Substitutions in a minibinder against Thiothrix ribonuclease P protein

Target, the ribonuclease P protein component from Thiothrix sp.: MLSIYTLPKSSRLLTKADFDLVFTDAKSFRDRKYTLLVRKSDQETARIGFILAKKKVRLSVDRNRIRRVVRESFRHWRAELPIVDMIFISQPGLASMPNLKLFPSLDKQWSRIISTMPK

Starting binder, 72 residues: QSSELEELLFIAKNLFSFVPDDPGFRKELKEFLEEIRKHGKNGKSGKELYKKLLKLIYAAEEEGLIEIIYEE

Predicted structure:
């Protein structure tokens, strides 16, 4: 019935200030091709933002693909995640990581976040 | 803690694993990386170093070297 679209827009987006806070007080969850920085928050739901290195993920189609996959994976797990603010940070080699590998890698990270940072 | 400073170094090195064209940015990045190495053992506040990393990240976005997305 009522979905995530009943949440205020500000509850689903990182502000610049919240973005900065994640860097100062975060736990790190790493793959070889990316890092998730995760910080507990007092918001209403989990939120995610991105830092993508254009020099290493050079094609906009790859940056858009990465964002789409991460967003879709995040949306699937959002109800189970604790209330956190997160930043997905690209590392070298991410552009060549196929969706078939990226989705399972993200599943592992969501599971680790849930077990490490309970609600 | 030193693990937090090691995390900063890891993020910075991987995010800036290219050679920036701008000499001023290169100098600032080099000085920042040396500062992490020097001050990780002296108990200097990680907050000051995180602020410097954020300034570098925002400068890199201004130069078109990274893309920051605050949405969704």
């Amino acid at each position: 019935m009522l979905s995530i679209y009943t949440l205020p827009k500000s509850s689903r987006l990182l502000t610049k200030a919240d973005f900065d806070l994640v860097f100062t007080d975060a736990k790190s969850f790493r793959d070889r091709k990316y890092t998730l920085l995760v910080r507990k928050s007092d918001q209403e739901t989990a939120r995610i933002g991105f830092i993508l290195a254009k020099k290493k993920v050079r094609l906009s189609v790859d940056r858009n693909r990465i964002r789409r996959v991460v967003r879709e994976s995040f949306r699937h797990w959002r109800a189970e995640l604790p209330i956190v603010d997160m930043i997905f940070i690209s590392q070298p080699g991410l552009a060549s990581m196929p969706n078939l590998k990226l989705f399972p890698s993200l599943d592992k990270q969501w599971s680790r976040i849930i077990s490490t940072m309970p609600k | 803690q030193s693990s937090e400073l090691e995390e900063l170094l890891f993020i910075a090195k991987n995010l800036f694993s290219f050679v920036p064209d701008d000499p001023g940015f290169r100098k600032e990045l080099k000085e920042f990386l040396e500062e992490i190495r020097k001050h990780g053992k002296n108990g200097k506040s990680g907050k000051e170093l995180y602020k410097k990393l954020l300034k570098l990240i925002y400068a890199a976005e201004e130069e078109g070297l990274i893309e920051i997305i605050y949405e969704e």

The binder's helix 1 lay across the target's sheet near S28, R30 and L37, and helix 3 covered target F19, D20 and F23. A binder strand paired with target F50 and L52, beside R63 and R67. All structures and outcomes here are unverified predictions from a computer model. Each mutant was compared with the working design, the best one up to that point.

1. L to P at position 65. This loop leucine had a backbone hydrogen bond with target K54 and rested against K55. The substitution was predicted to be damaging and was dropped. The mutant had no reliable docked position, possibly because proline, rigid and lacking an amide hydrogen, disturbed the backbone pairing.

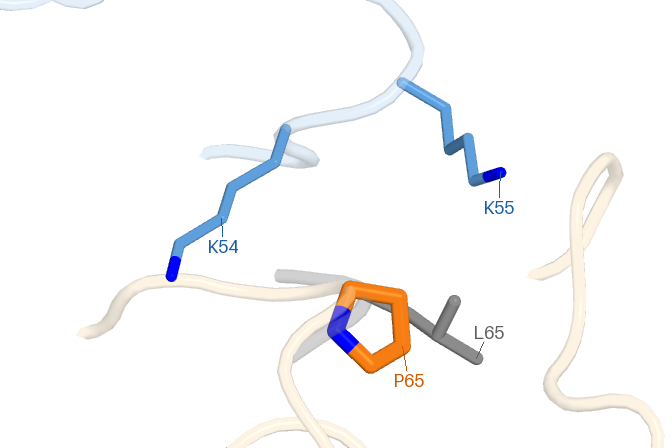
L to P at position 65 near target K54 and K55, with the old side chain gray, the new one orange and target residues blue. Throughout, dashed lines are the polar contacts of just the one model drawn; some don't hold up in repeat predictions, and the text doesn't count them.

2. L to Y at position 54. In helix 3, the leucine sat against target D20 and F23. This mutant was predicted to bind more weakly and was set aside. It could not be placed with confidence; tyrosine may have been too bulky between the helices.

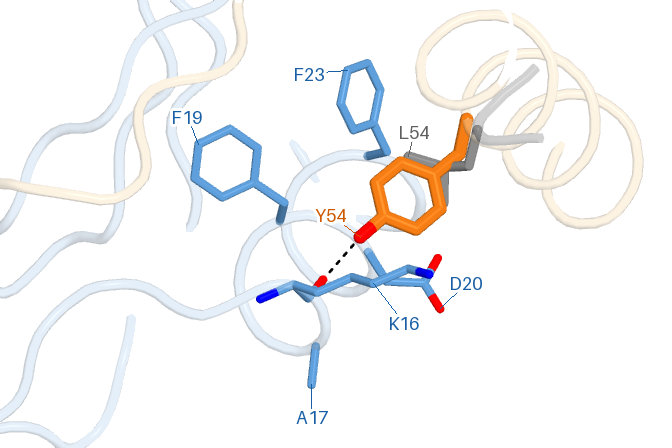
L to Y at position 54, with target F19, D20 and F23.

3. D to E at position 21. This loop aspartate had no stable target contact. The substitution was predicted to improve binding and was kept. The glutamate had none either, and binder Y58 lost touch with target F19, so the contacts did not explain the gain.

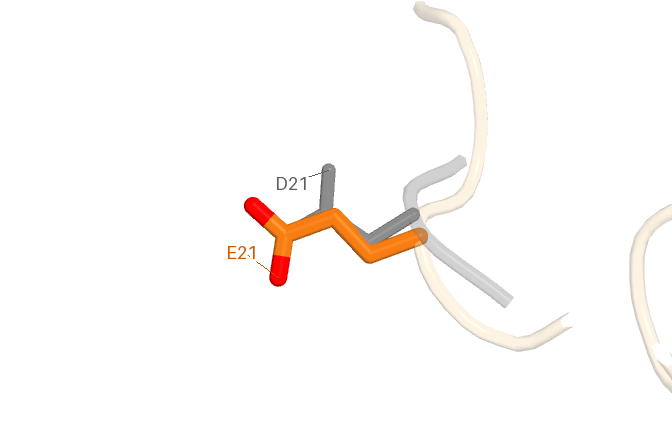
D to E at position 21, with no target residue near enough to draw.

4. K to E at position 13, Y to R at 50, Y to F at 70 and E to N at 71. Binder K13 had no lasting contact, Y50 lay on target F23 and T24, and E71 grazed target L13 and its surroundings. Binder Y70 touched target K16 and F19 and bonded backbone to backbone with L14. The set was predicted to be beneficial and became the working design. Binder N71 settled against target L13 while the other three kept their contact patterns, so no single substitution could be credited.

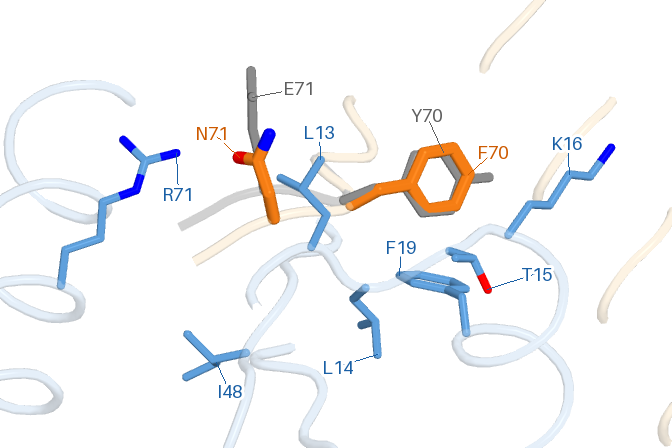
Y to F at position 70 and E to N at 71, with target L13, L14, K16 and F19.

5. F to L at position 18. The helix 1 phenylalanine leaned on target K55. Weaker binding was predicted, and F18 stayed. The leucine met target K56 instead, and binder E7 lost its salt bridge to target R30, perhaps reflecting a shift of the helix.

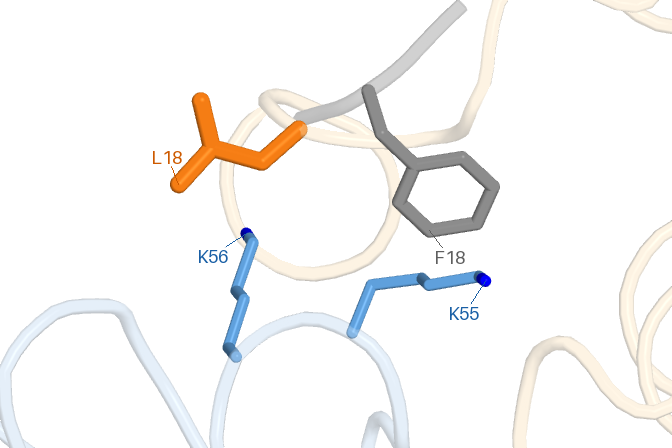
F to L at position 18, beside target K55 and K56.

6. S to N at position 17, R to T at 50 and F to V at 70. Binder S17 brushed target K56 and P92, R50 covered F23 and T24, and F70 engaged L14, K16 and F19. The combination was predicted to be deleterious and was discarded. Binder T50 kept both partners, N17 found none, and V70 retained only target F19. Binder N71 also left target L13, so a loosened tail may have contributed.

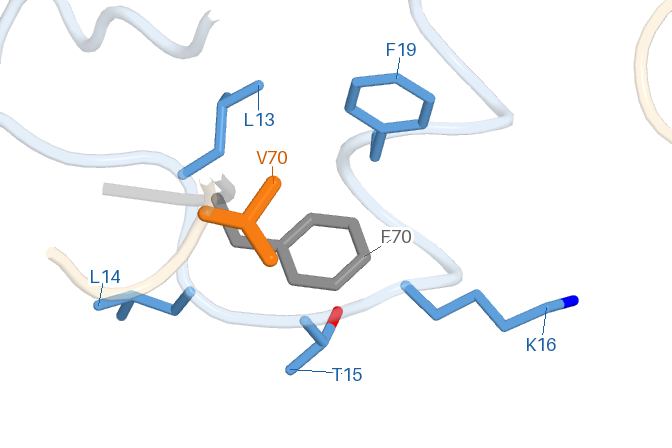
F to V at position 70, near target L14, K16 and F19.

7. R to V at position 50. The arginine lay over target F23 and T24. This mutant was predicted to bind more tightly and was carried forward. Valine touched only F23, and binder F70 lost its backbone bond to target L14. A compact, uncharged side chain may simply have suited the aromatic ring better.

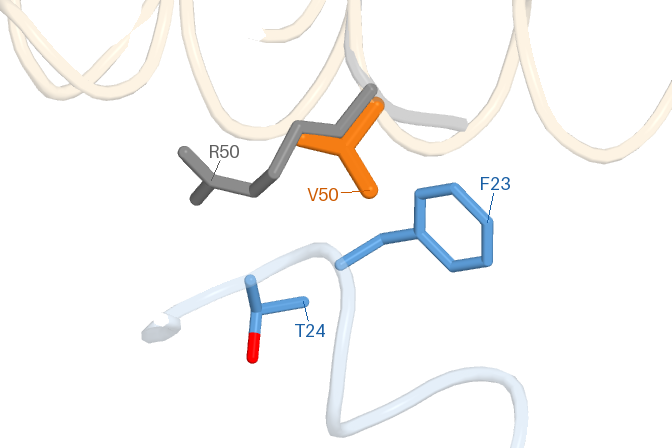
R to V at position 50, with target F23 and T24.

8. E to W at position 7, S to V at 17 and E to M at 67. Binder E7 hydrogen-bonded to target S28 and paired with R30, while S17 skimmed K56 and P92. Binder E67 formed salt bridges with target R63 and R67. The mutant was predicted to bind far more weakly and was rejected. All three new residues made packing contacts, W7 with target F23 and L37, and M67 kept the backbone bond to target L52. These probably could not make up for the lost salt bridges.

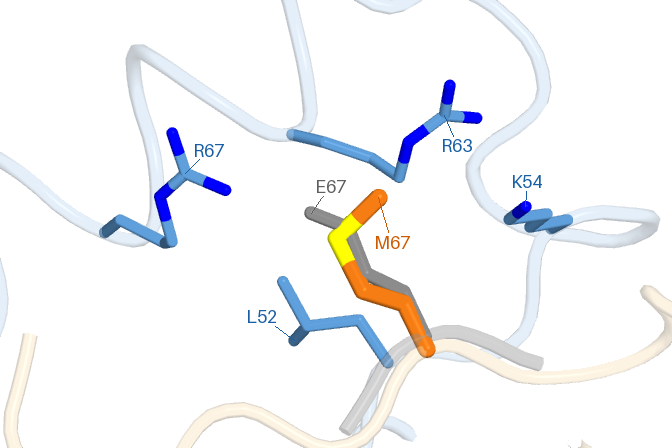
E to M at position 67, among target L52, K54, R63 and R67.

9. E to D at position 7, F to V at 18, G to A at 64 and N to A at 71. Binder E7 held target S28 and R30, F18 touched K55, and G64 grazed K54. Binder N71 by now bonded to the target's R12 backbone and touched I48. The set was predicted to impair binding severely and was dropped. Binder D7 kept its polar links but lost packing on target S28, V18 moved to target A53 and K56, and A64 and A71 made only glancing contact. Several small losses may have added up.

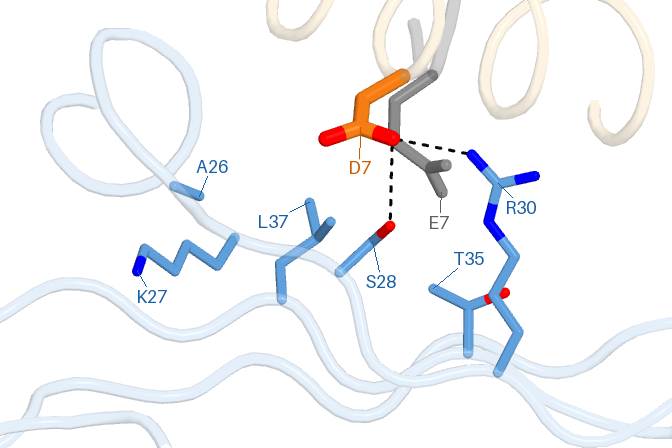
E to D at position 7, with target S28 and R30.

10. N to S at position 14, S to N at 17, F to L at 18 and L to F at 65. Binder N14 lay on target Q91 and P92, S17 brushed K56 and P92, F18 touched K55, and L65 met K54 and K55. Together these were predicted to be advantageous and were adopted. Binder N17 hydrogen-bonded to target Q91 and touched P92, S14 only grazed Q91, L18 reached A53, and F65 preserved the K54 backbone bond. Binder E7 added a bond to the target's S28 backbone. Helix 1 seemed to have reseated, which might explain why L18, unfavorable alone, was accepted here.

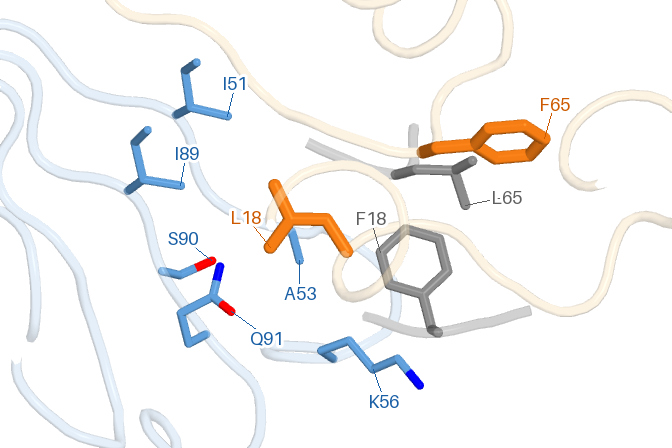
F to L at position 18 and L to F at 65, with the old binder overlaid on the new pose near target I51, A53 and Q91.

11. Q to M at position 1, E to K at 4 and F to V at 70. Binder Q1 had no regular partner, E4 sat near the like-charged target D25, and F70 engaged L14, K16 and F19. Tighter binding was predicted, and all three were kept. Binder K4 formed a salt bridge with target D25, while M1 stayed free. Binder V70 touched only target F19, but N71 took over the backbone bond to target L14. Turning repulsion into attraction plausibly helped, though it was not tested alone.

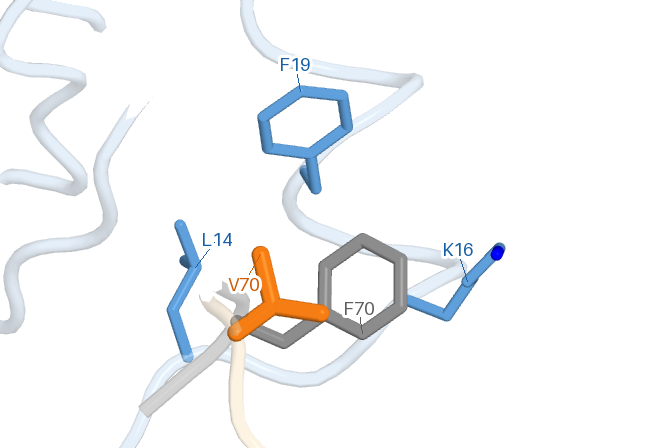
F to V at position 70, with target L14, K16 and F19.

12. F to Y at position 10, L to K at 54, Y to R at 58 and I to R at 66. Binder F10 covered target S28, R30 and T35, L54 met D20 and F23, and I66 met I51. Binder Y58 lay along target K16 and F19 and hydrogen-bonded to D20. This set was predicted to be highly damaging and was discarded. No dependable complex emerged, perhaps because three positive charges had entered a largely hydrophobic contact on a basic target.

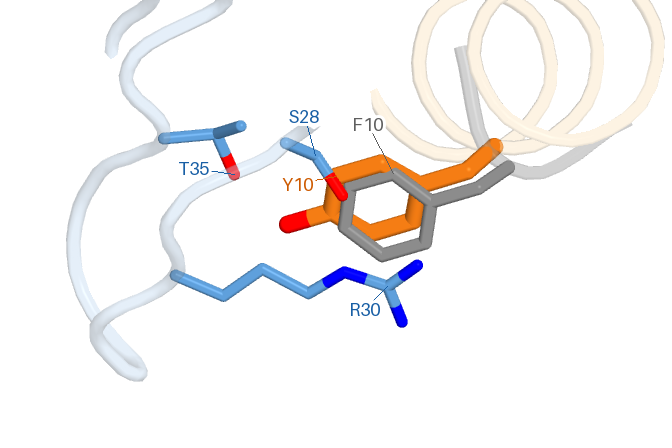
F to Y at position 10, with the mutant overlaid on the earlier pose near target S28, R30 and T35.

13. E to R at position 7, I to E at 69 and N to D at 71. Binder E7 engaged target K27, S28 and R30, I69 lay against F50, L52 and R67, and N71 bonded to the L14 backbone. Much weaker binding was predicted, so the working design stood. Binder R7 paired with target D25, E69 paired with R67 but left L52, and D71 shifted to R12. The new salt bridges apparently did not repay the lost hydrogen bonds and hydrophobic packing.

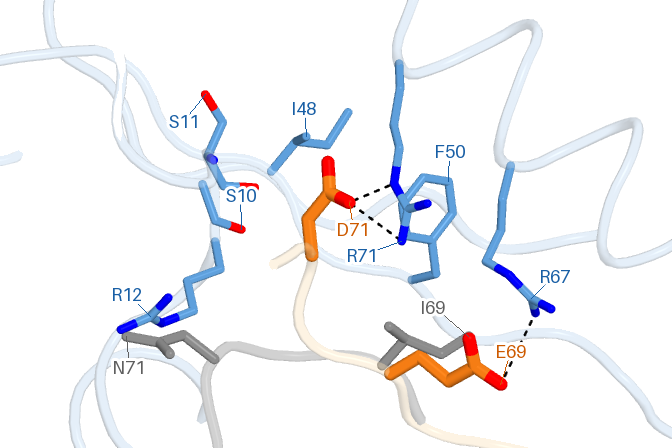
I to E at position 69 and N to D at 71, with target R12, F50 and R67.

14. E to S at position 7, N to G at 17 and I to K at 69. Binder E7 held target S28 and R30, N17 held Q91 and P92, and I69 touched F50, L52 and R67. The trio was predicted to be strongly deleterious and was not kept. Binder S7 and G17 hardly reached the target, while K69 left target L52 and brought its positive charge close to R67. Any of these could have contributed.

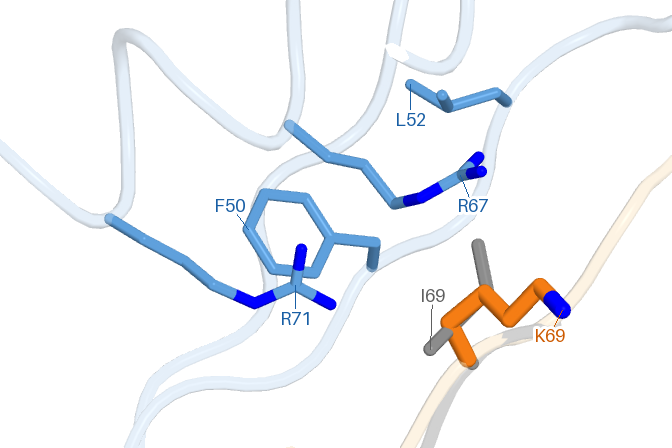
K in place of I at position 69, beside target F50, L52 and R67.

15. V to T at position 50. In the working design, valine touched both target F23 and T24. The substitution was predicted to be neutral, and V50 stayed. Threonine, similar in shape, kept both contacts.

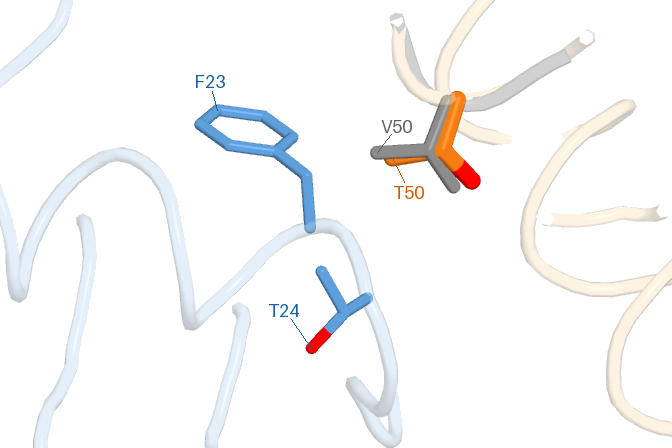
V to T at position 50, with target F23 and T24.

16. N to D at position 71. The asparagine had a backbone bond with target L14. The change was predicted to be tolerated, without a gain, and was not adopted. Aspartate only skimmed target L13 and L14, suggesting that this bond was dispensable and that the other substitutions mattered more in mutant 13.

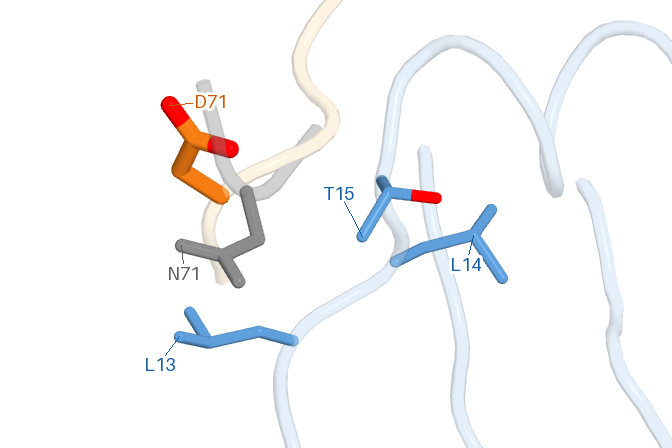
N to D at position 71, near target L13 and L14.

17. I to A at position 11. This helix 1 isoleucine touched target F23 and L37. The mutant was predicted to bind about as tightly, and I11 was retained. Alanine still reached F23, so the L37 contact seemed to add little.

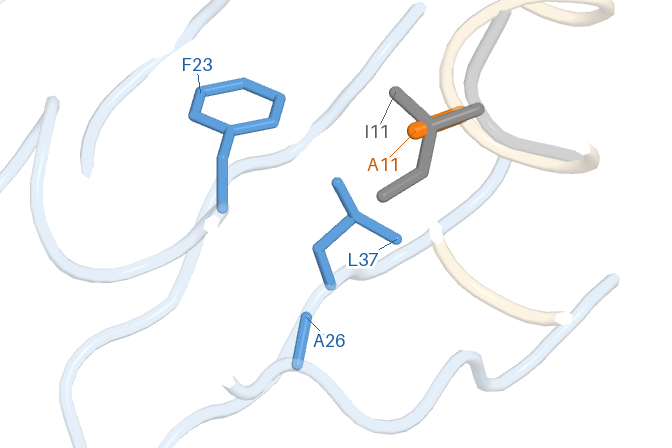
I to A at position 11, with target F23 and L37.

18. I to V at position 68. The strand isoleucine rested on target F19. The substitution was predicted to be neutral, leaving the working design unchanged. Valine, also branched and hydrophobic, kept that contact, although binder Y58 lost its own with F19.

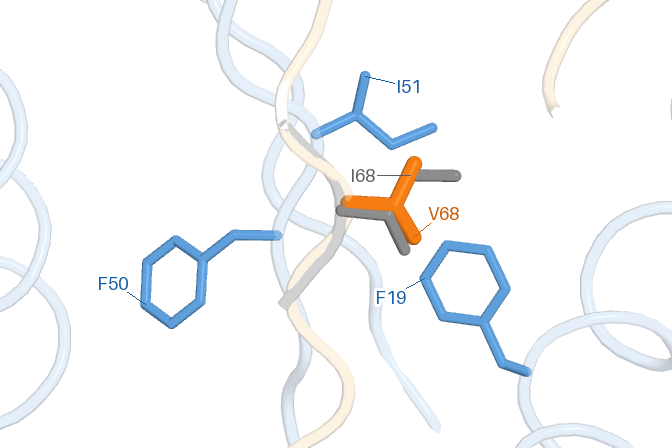
I to V at position 68, among target F19, F50 and I51.

The best design overall was mutant 11, predicted to bind far more tightly than the starting binder: MSSKLEELLFIAESLFNLVPEDPGFRKELKEFLEEIRKHGKNGKSGKELVKKLLKLIYAAEEEGFIEIIVNE

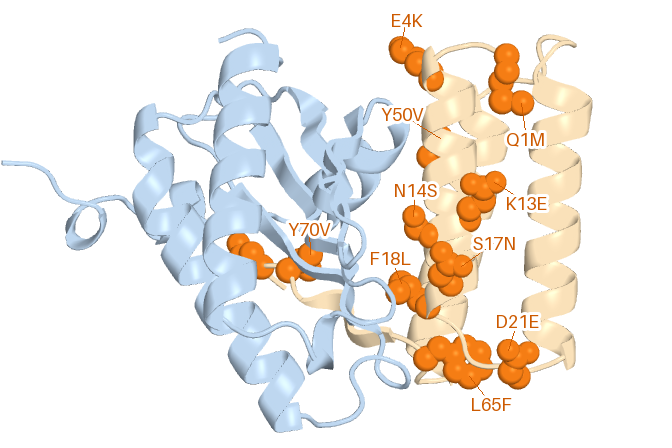
The final complex, with the target pale blue, the binder pale orange and side chains that differ from the start as orange spheres.

The predictions favored a hydrophobic cover over target F19 and F23, supplied by binder L54, I57, Y58 and I68, with a small V or T at position 50. They also favored an intact backbone pairing from binder positions 65, 67 and 69 to target K54, L52 and F50, with hydrophobic side chains at 66 and 69. Around this core, the preferred designs matched local charges: binder E7 to target S28 and R30, E67 to R63 and R67, and K4 to D25. Binder N17 added a hydrogen bond to target Q91. Much of this evidence came from combined substitutions, whereas single ones showed some latitude at binder positions 11, 68 and 71. The predictions argued against proline at 65 and tyrosine at 54 and, less directly, against replacing E7 or E67 or putting charges at 54, 58, 66 or 69.